Changing an antibody Fv against a cupin barrel

The starting design is an antibody Fv that lies along an exposed strand of its target, a Cupin 2 conserved barrel domain protein from Pseudomonadota. All structures and binding effects here are computed, not measured.

Target: MHRDEFLAALSSEGFNEVVTVTREPNVALDLHAHPFEAKALILEGNLTIRTGRTDDDARTYSAGDVFHLAANIEHSEQYGPEGVSYLVGRK

Starting design: VH: QVQLLESGGGLVQPGGSLRLSCAASGFTFSRYFMSWVRQAPGKGLEWVSGILAFRGSTYYADSVKGRFTISRDNSKNTLYLQMNSLRAEDTAVYYCARQDDDEGRRGYFDYWGQGTLVTVSS VL: QSVLTQPPSASGTPGQRVTISCSGSSSILGLSAVSWYQQLPGTAPKLLIYKNNERPSGVPDRFSGSKSGTSASLAISGLQSEDEADYYCSAEDFSKDTWVFGGGTKLTVL

The predicted pose of the binder on its target:
Amino acid sequence: MHRDEFLAALSSEGFNEVVTVTREPNVALDLHAHPFEAKALILEGNLTIRTGRTDDDARTYSAGDVFHLAANIEHSEQYGPEGVSYLVGRK
Amino acid sequence: QVQLLESGGGLVQPGGSLRLSCAASGFTFSRYFMSWVRQAPGKGLEWVSGILAFRGSTYYADSVKGRFTISRDNSKNTLYLQMNSLRAEDTAVYYCARQDDDEGRRGYFDYWGQGTLVTVSS
Amino acid sequence: QSVLTQPPSASGTPGQRVTISCSGSSSILGLSAVSWYQQLPGTAPKLLIYKNNERPSGVPDRFSGSKSGTSASLAISGLQSEDEADYYCSAEDFSKDTWVFGGGTKLTVL
């Protein structure tokens, strides 16, 4: 997805807090949840998100990919060998 | 305590080149997005360039794109700005600024150096 | 012209409350948090407010910020003579991975 298309979608969907986030290579965040809905466009590197209890629930997102998490969904995150940068809207 | 110290400013002719340095201490330099912000005499602040932590992806304002090159040496905790094809309108105080927080967000400039003056004049 | 619009000047007397506005487009202020910087004469800028309304350690609570829609405001209550400075708002332009500043407001304490 193009950046301008993504930003237009965030605006039309009522995301009013946007940040750019950068994470270290080869680091993981253990299972957690947020009280906010998150929609993100991967800018550089890759990120694996696991929302379920099996490997089939893991998804890897690379540059141009979008991920979307509803509020309060438990998940874990794994950052790739070059880290990750992403643009995320929150509401 | 976070400290940023710029150096390398001076007087240079139009079309000339200059390299600025910023020595960083008091934080894990390699984890932060770093920026240059400039201020022409009597004018406001203008963001010039930034560089991503880790991979060193670089970002530029349209006014300097193609002429300026930002770089970093994480082993020396030093940020650089190579300025080529300098113009009179590049005359400014150049500030080094840390732009990320310890959570990897880059939405504001939390620490600034004292600046180094670049004067582009015949 | 600055992408973020501030009044070029503001004034007040000691003890009063002063507000400084910052307005911009929905594509910038509709999405980005706003930060504010104080620049005393002859010095580097200093972070005053971030994430619209948060203060870093060491900034007095008489400085406060807010944002609604495409407009943001810095408020200074209990105005003091040392508050005489230039004030800049800033936001991110996510479409270009660039940052923008307002044109600045010169605050005079009468």

Numbering is sequential along each chain, and binder residues carry VH or VL. CDR-H3 follows the target's T20 to R23, while CDR-H2 covers the E24–P25 loop and reaches E44 and E82. The light chain meets V18, V19 and the helix bearing R3 and L7.

The first variant combines VH F54V, R55H and R105S with VL L31M, and is a far poorer predicted binder. VH F54 had rested on the target's T22 to P25, VH R55 paired with E44, and VL L31 touched L7, S11 and V18. No reliable pose emerges, so the loss of those contacts is only a possible cause.

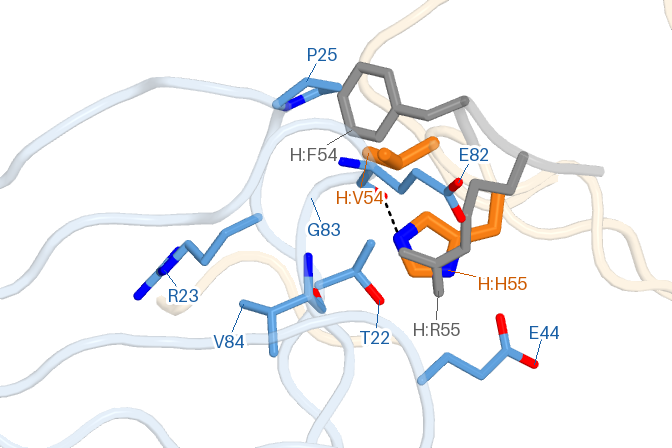
VH R55H and F54V near the target's T22, P25, E44 and E82, with old side chains gray, new ones orange and target residues blue. Each close-up shows one of several predicted models, with close polar atoms joined by dashes; some don't hold up in repeat predictions, and the text doesn't count them.

VH F54G with VL L31N gives a large predicted loss, again without a trustworthy pose. Glycine removes the ring and asparagine makes a greasy contact polar, plausibly weakening both ends of the interface.

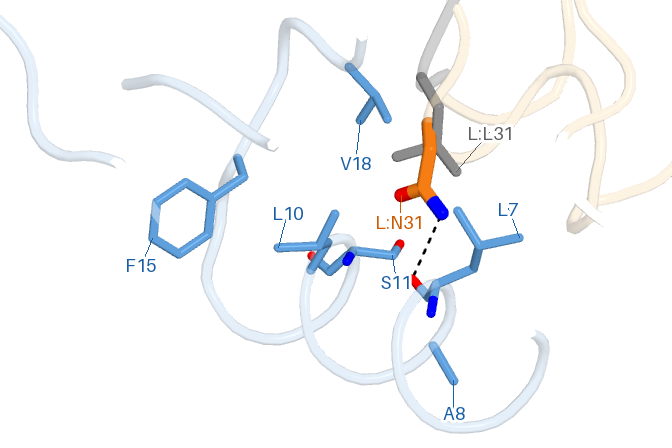
VL L31N beside the target's L7, S11 and V18.

VH R31K, L52E, F54Y and R105V together are predicted to boost binding. VH Y54 keeps the ring's contacts. VH V105 packs against the target's V19, where arginine had sat near the like-charged R90. VH E52 trades packing on T22 for a hydrogen bond to S85, though it lies close to the acidic E44, and VH K31 gives up the salt bridge to E24. Relieving repulsion may help, but no single change can be credited. This becomes the running best.

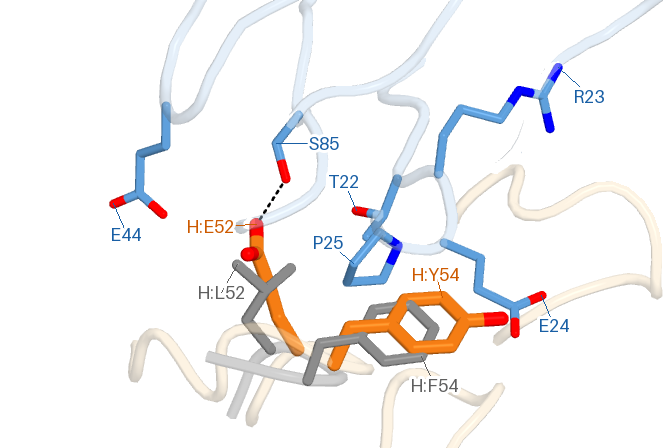
VH F54Y and L52E with the target's T22 to P25, E44 and S85.

VL L31F plus F94Y is predicted to destabilize the complex severely. VL F94 had nestled among the target's L7, V18, V19 and L87, and VL L31 lay against V18. An added hydroxyl or extra bulk may suit this hydrophobic patch badly, though there is no dependable pose to check.

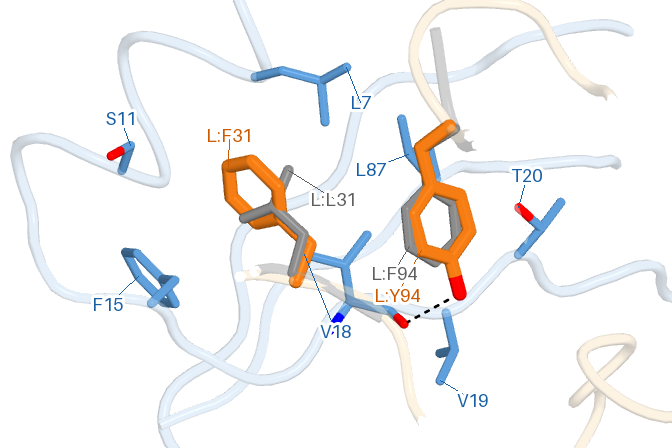
VL F94Y and L31F near the target's L7, V18, V19 and L87.

VH A53P alone is predicted to be advantageous and joins the running best. Both residues only graze the target's T22, so contacts do not explain the gain. Proline may stiffen CDR-H2 in a useful shape.

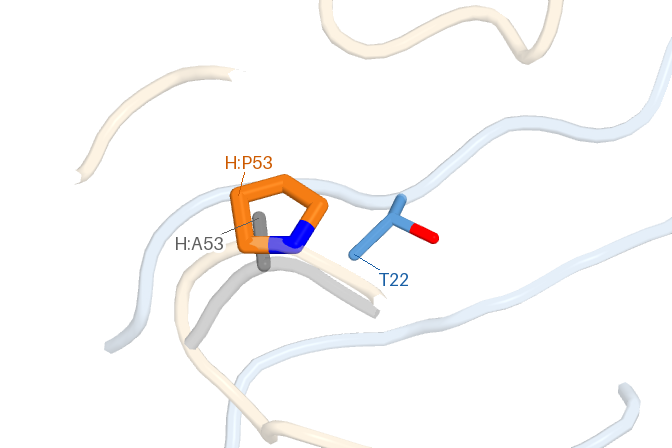
VH A53P next to the target's T22.

VL P56A is predicted to be tolerated, with no real gain, and is not kept. Neither residue makes lasting contact with the target.

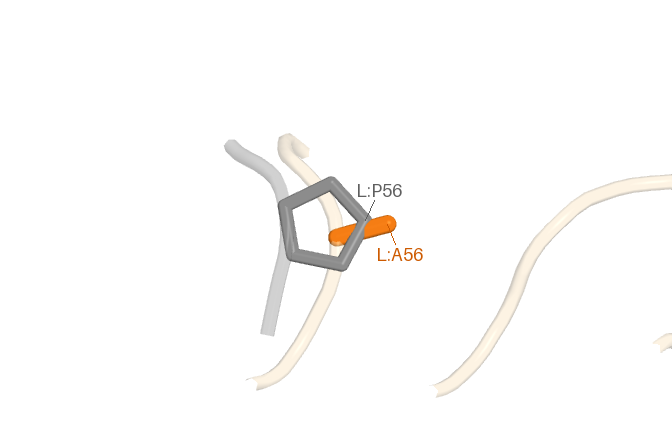
VL P56A, with no target residue close enough to draw.

Next come VH R55D, S57G and R106H with VL D97E, which are predicted to diminish binding. VH R55 had formed salt bridges with the target's E44 and E82. Aspartate loses both and brings negative charge to an acidic patch, making it the likeliest culprit. Elsewhere, VH G57 bonds to E44 through its backbone, VH H106 holds T20 and adds a hydrogen bond to T22, VL E97 still pairs with R3, and VL S95 gains a bond to D4.

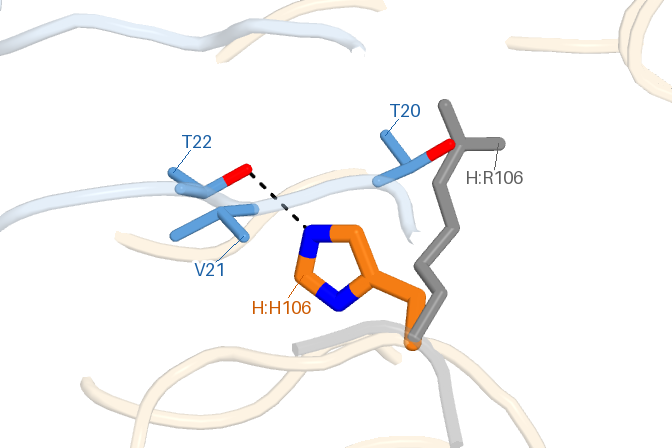
VH R106H along the target's T20, V21 and T22.

A variant with VH Y54E, R55L, S57D and VL L31F is predicted to be highly damaging and has no convincing pose. It removes the ring over the target's P25 and the positive charge facing E44, while adding acids to a loop that faces glutamates. Repulsion is a reasonable guess.

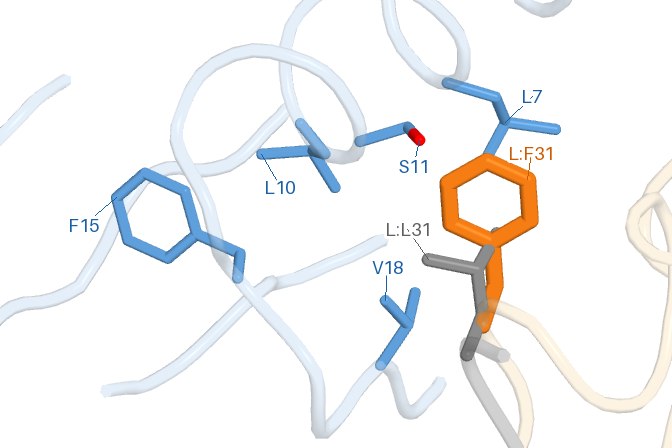
VL L31F near the target's L7, S11 and V18.

VL D97A with W99Y brings a predicted gain, and both are carried forward. The salt bridge from VL D97 to the target's R3 disappears, while VL S95 picks up a hydrogen bond to D4. Neither residue at VL 99 steadily touches the target. CDR-L3 may settle better against the helix, but the two changes cannot be separated.

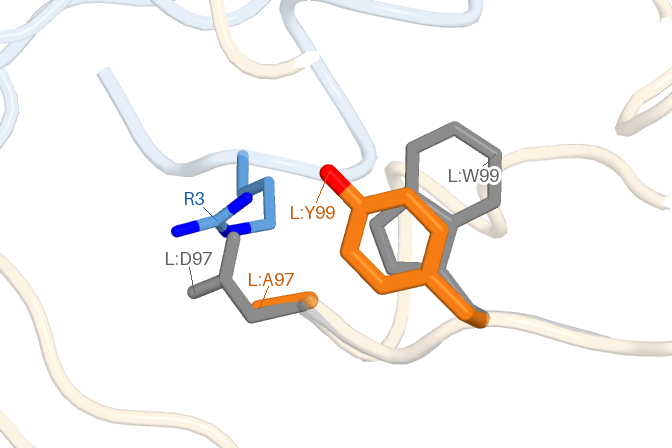
VL D97A and W99Y with the target's R3.

Combining VH E52T and R106K with VL L31Y and S95N yields a much poorer predicted binder. VL Y31 touches the target's L7 but loses the backbone bond to V18. The hydrogen bonds from VH 52 to S85, VL 95 to D4 and VL E92 to T20 also go. VH K106 still holds T20 and VH F33 now meets T22, but the light chain seems to have slipped.

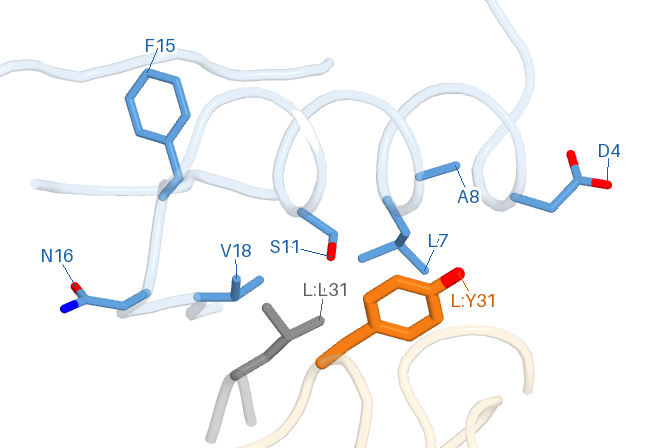
VL L31Y near the target's L7, S11 and V18.

For VH Y54P with E103Y, the predicted loss is large. VH Y103 keeps the backbone bond to the target's R23 and adds packing there, but VH P54 loses hold of T22 to P25. Packing also lapses for VH P53 on T22, VH R55 on E44 and VL F94 on L87, suggesting that the ring at VH 54 helps seat the whole Fv.

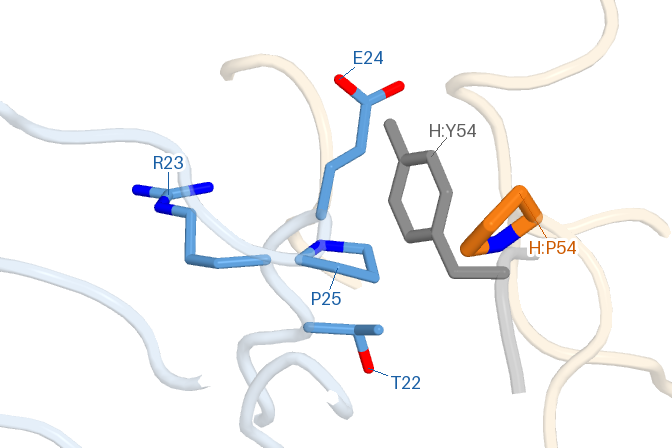
VH Y54P facing the target's T22 to P25.

VL P56A, tried on the updated running best, again leaves predicted binding about the same and is set aside. The position still has no steady target contact.

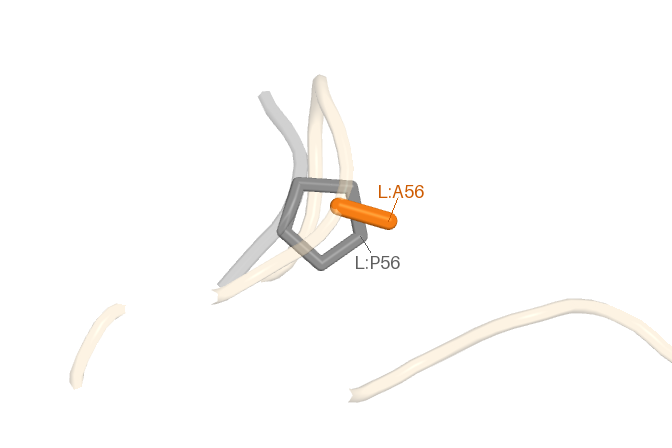
VL P56A, with no target residue in drawing range.

VH Y54K and R106T with VL G30Y and S95K are predicted to diminish binding sharply. The old residues supplied the ring over the target's P25, packing on T20 and the bond to D4, while VL G30 just brushed N16. Without a credible pose, the blame cannot be divided.

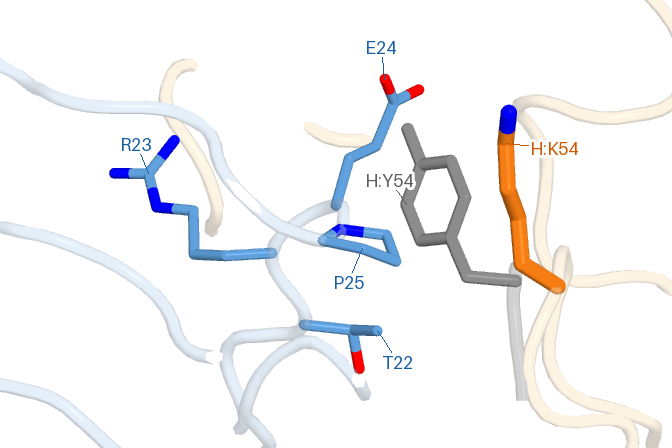
VH Y54K near the target's T22 to P25.

VH S57N, E103K and G104N with VL S95V make a poorer predicted binder. The VH residues keep their respective hydrogen bonds to the target's E44, R23 and T22, and VH N104 adds packing on T22. However, VL V95 has no hydroxyl for D4, and VL F94 loses touch with L87, so the cost may lie in CDR-L3.

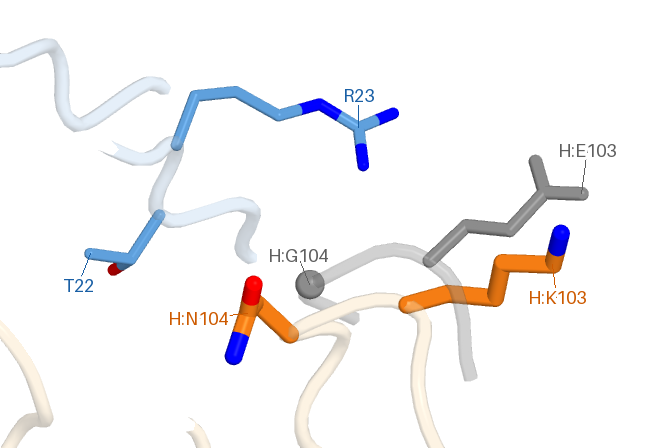
VH G104N and E103K beside the target's T22 and R23.

VL S32A is predicted to be neutral and is not adopted. Neither side chain engages the target steadily.

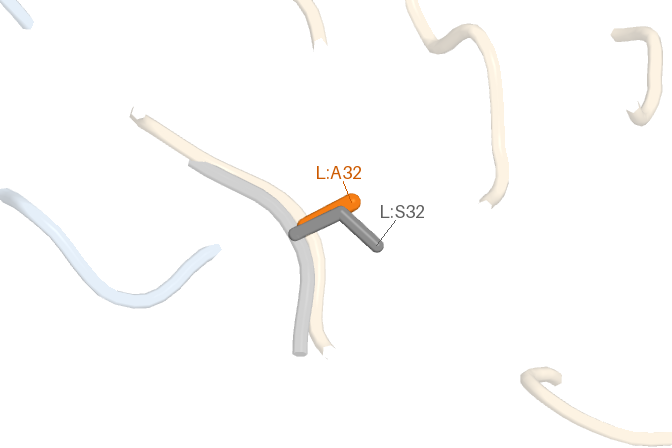
VL S32A, with no target residue near enough to show.

Pairing VH Y54D with VL F94L is predicted to destabilize the complex greatly. VH D54 touches only the target's E24, and the smaller VL L94 keeps R3, V18 and V19 but no longer reaches L7 or L87. CDR-H2 also loses its bond to S85 and packing on T22 and E44. New contacts from VL L31 to L7 and S11, and from VL K67 to N16, apparently cannot replace the rings.

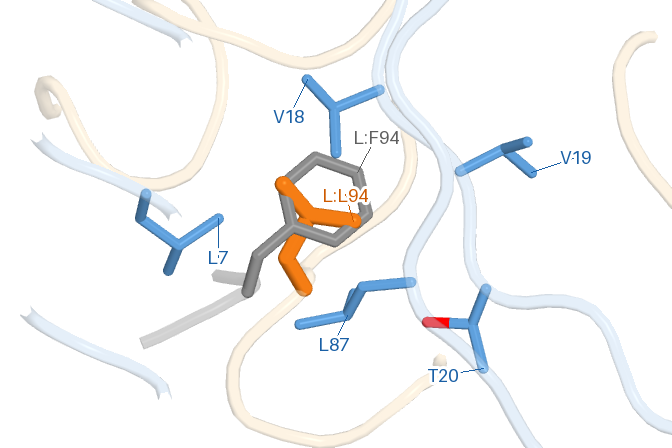
VL F94L among the target's L7, V18, V19 and L87.

The overall best carries VH R31K, L52E, A53P, F54Y and R105V with VL D97A and W99Y. It is a far better predicted binder than the start, with a confidently modelled interface.

Final design: VH: QVQLLESGGGLVQPGGSLRLSCAASGFTFSKYFMSWVRQAPGKGLEWVSGIEPYRGSTYYADSVKGRFTISRDNSKNTLYLQMNSLRAEDTAVYYCARQDDDEGVRGYFDYWGQGTLVTVSS VL: QSVLTQPPSASGTPGQRVTISCSGSSSILGLSAVSWYQQLPGTAPKLLIYKNNERPSGVPDRFSGSKSGTSASLAISGLQSEDEADYYCSAEDFSKATYVFGGGTKLTVL

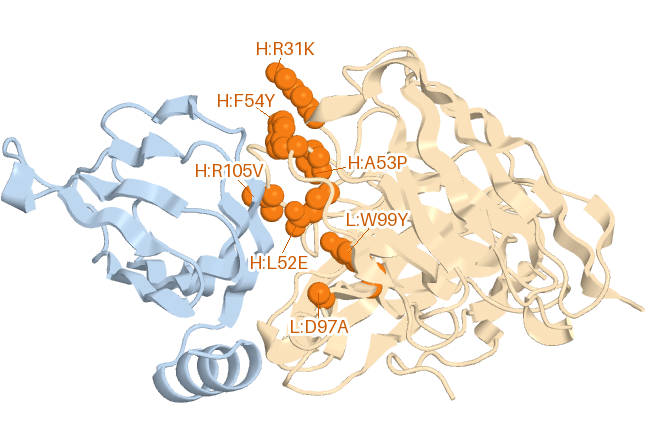
The final complex, with the target pale blue, the binder pale orange and changed side chains as orange spheres.

The predictions favor a binder that follows the target's V18 to R23 with backbone hydrogen bonds, here from VL L31 and VH E103, G104 and R106, and sets an aromatic ring at each end. That means tyrosine or phenylalanine at VH 54 over T22 to P25, and phenylalanine at VL 94 against L7, V18, V19 and L87. They also favor leucine at VL 31, arginine at VH 55 facing E44 and E82, valine at VH 105 on V19, and proline at VH 53. Hydrogen bonds from VH E52 to S85, VH S57 to E44, VL E92 to T20 and VL S95 to D4 complete the surface, while the salt bridges to E24 and R3 look dispensable.

Most of this evidence comes from combined changes. With that caveat, the predictions argue against removing the ring at VH 54 or the positive charge at VH 55, and against replacing VL L31, F94 or S95.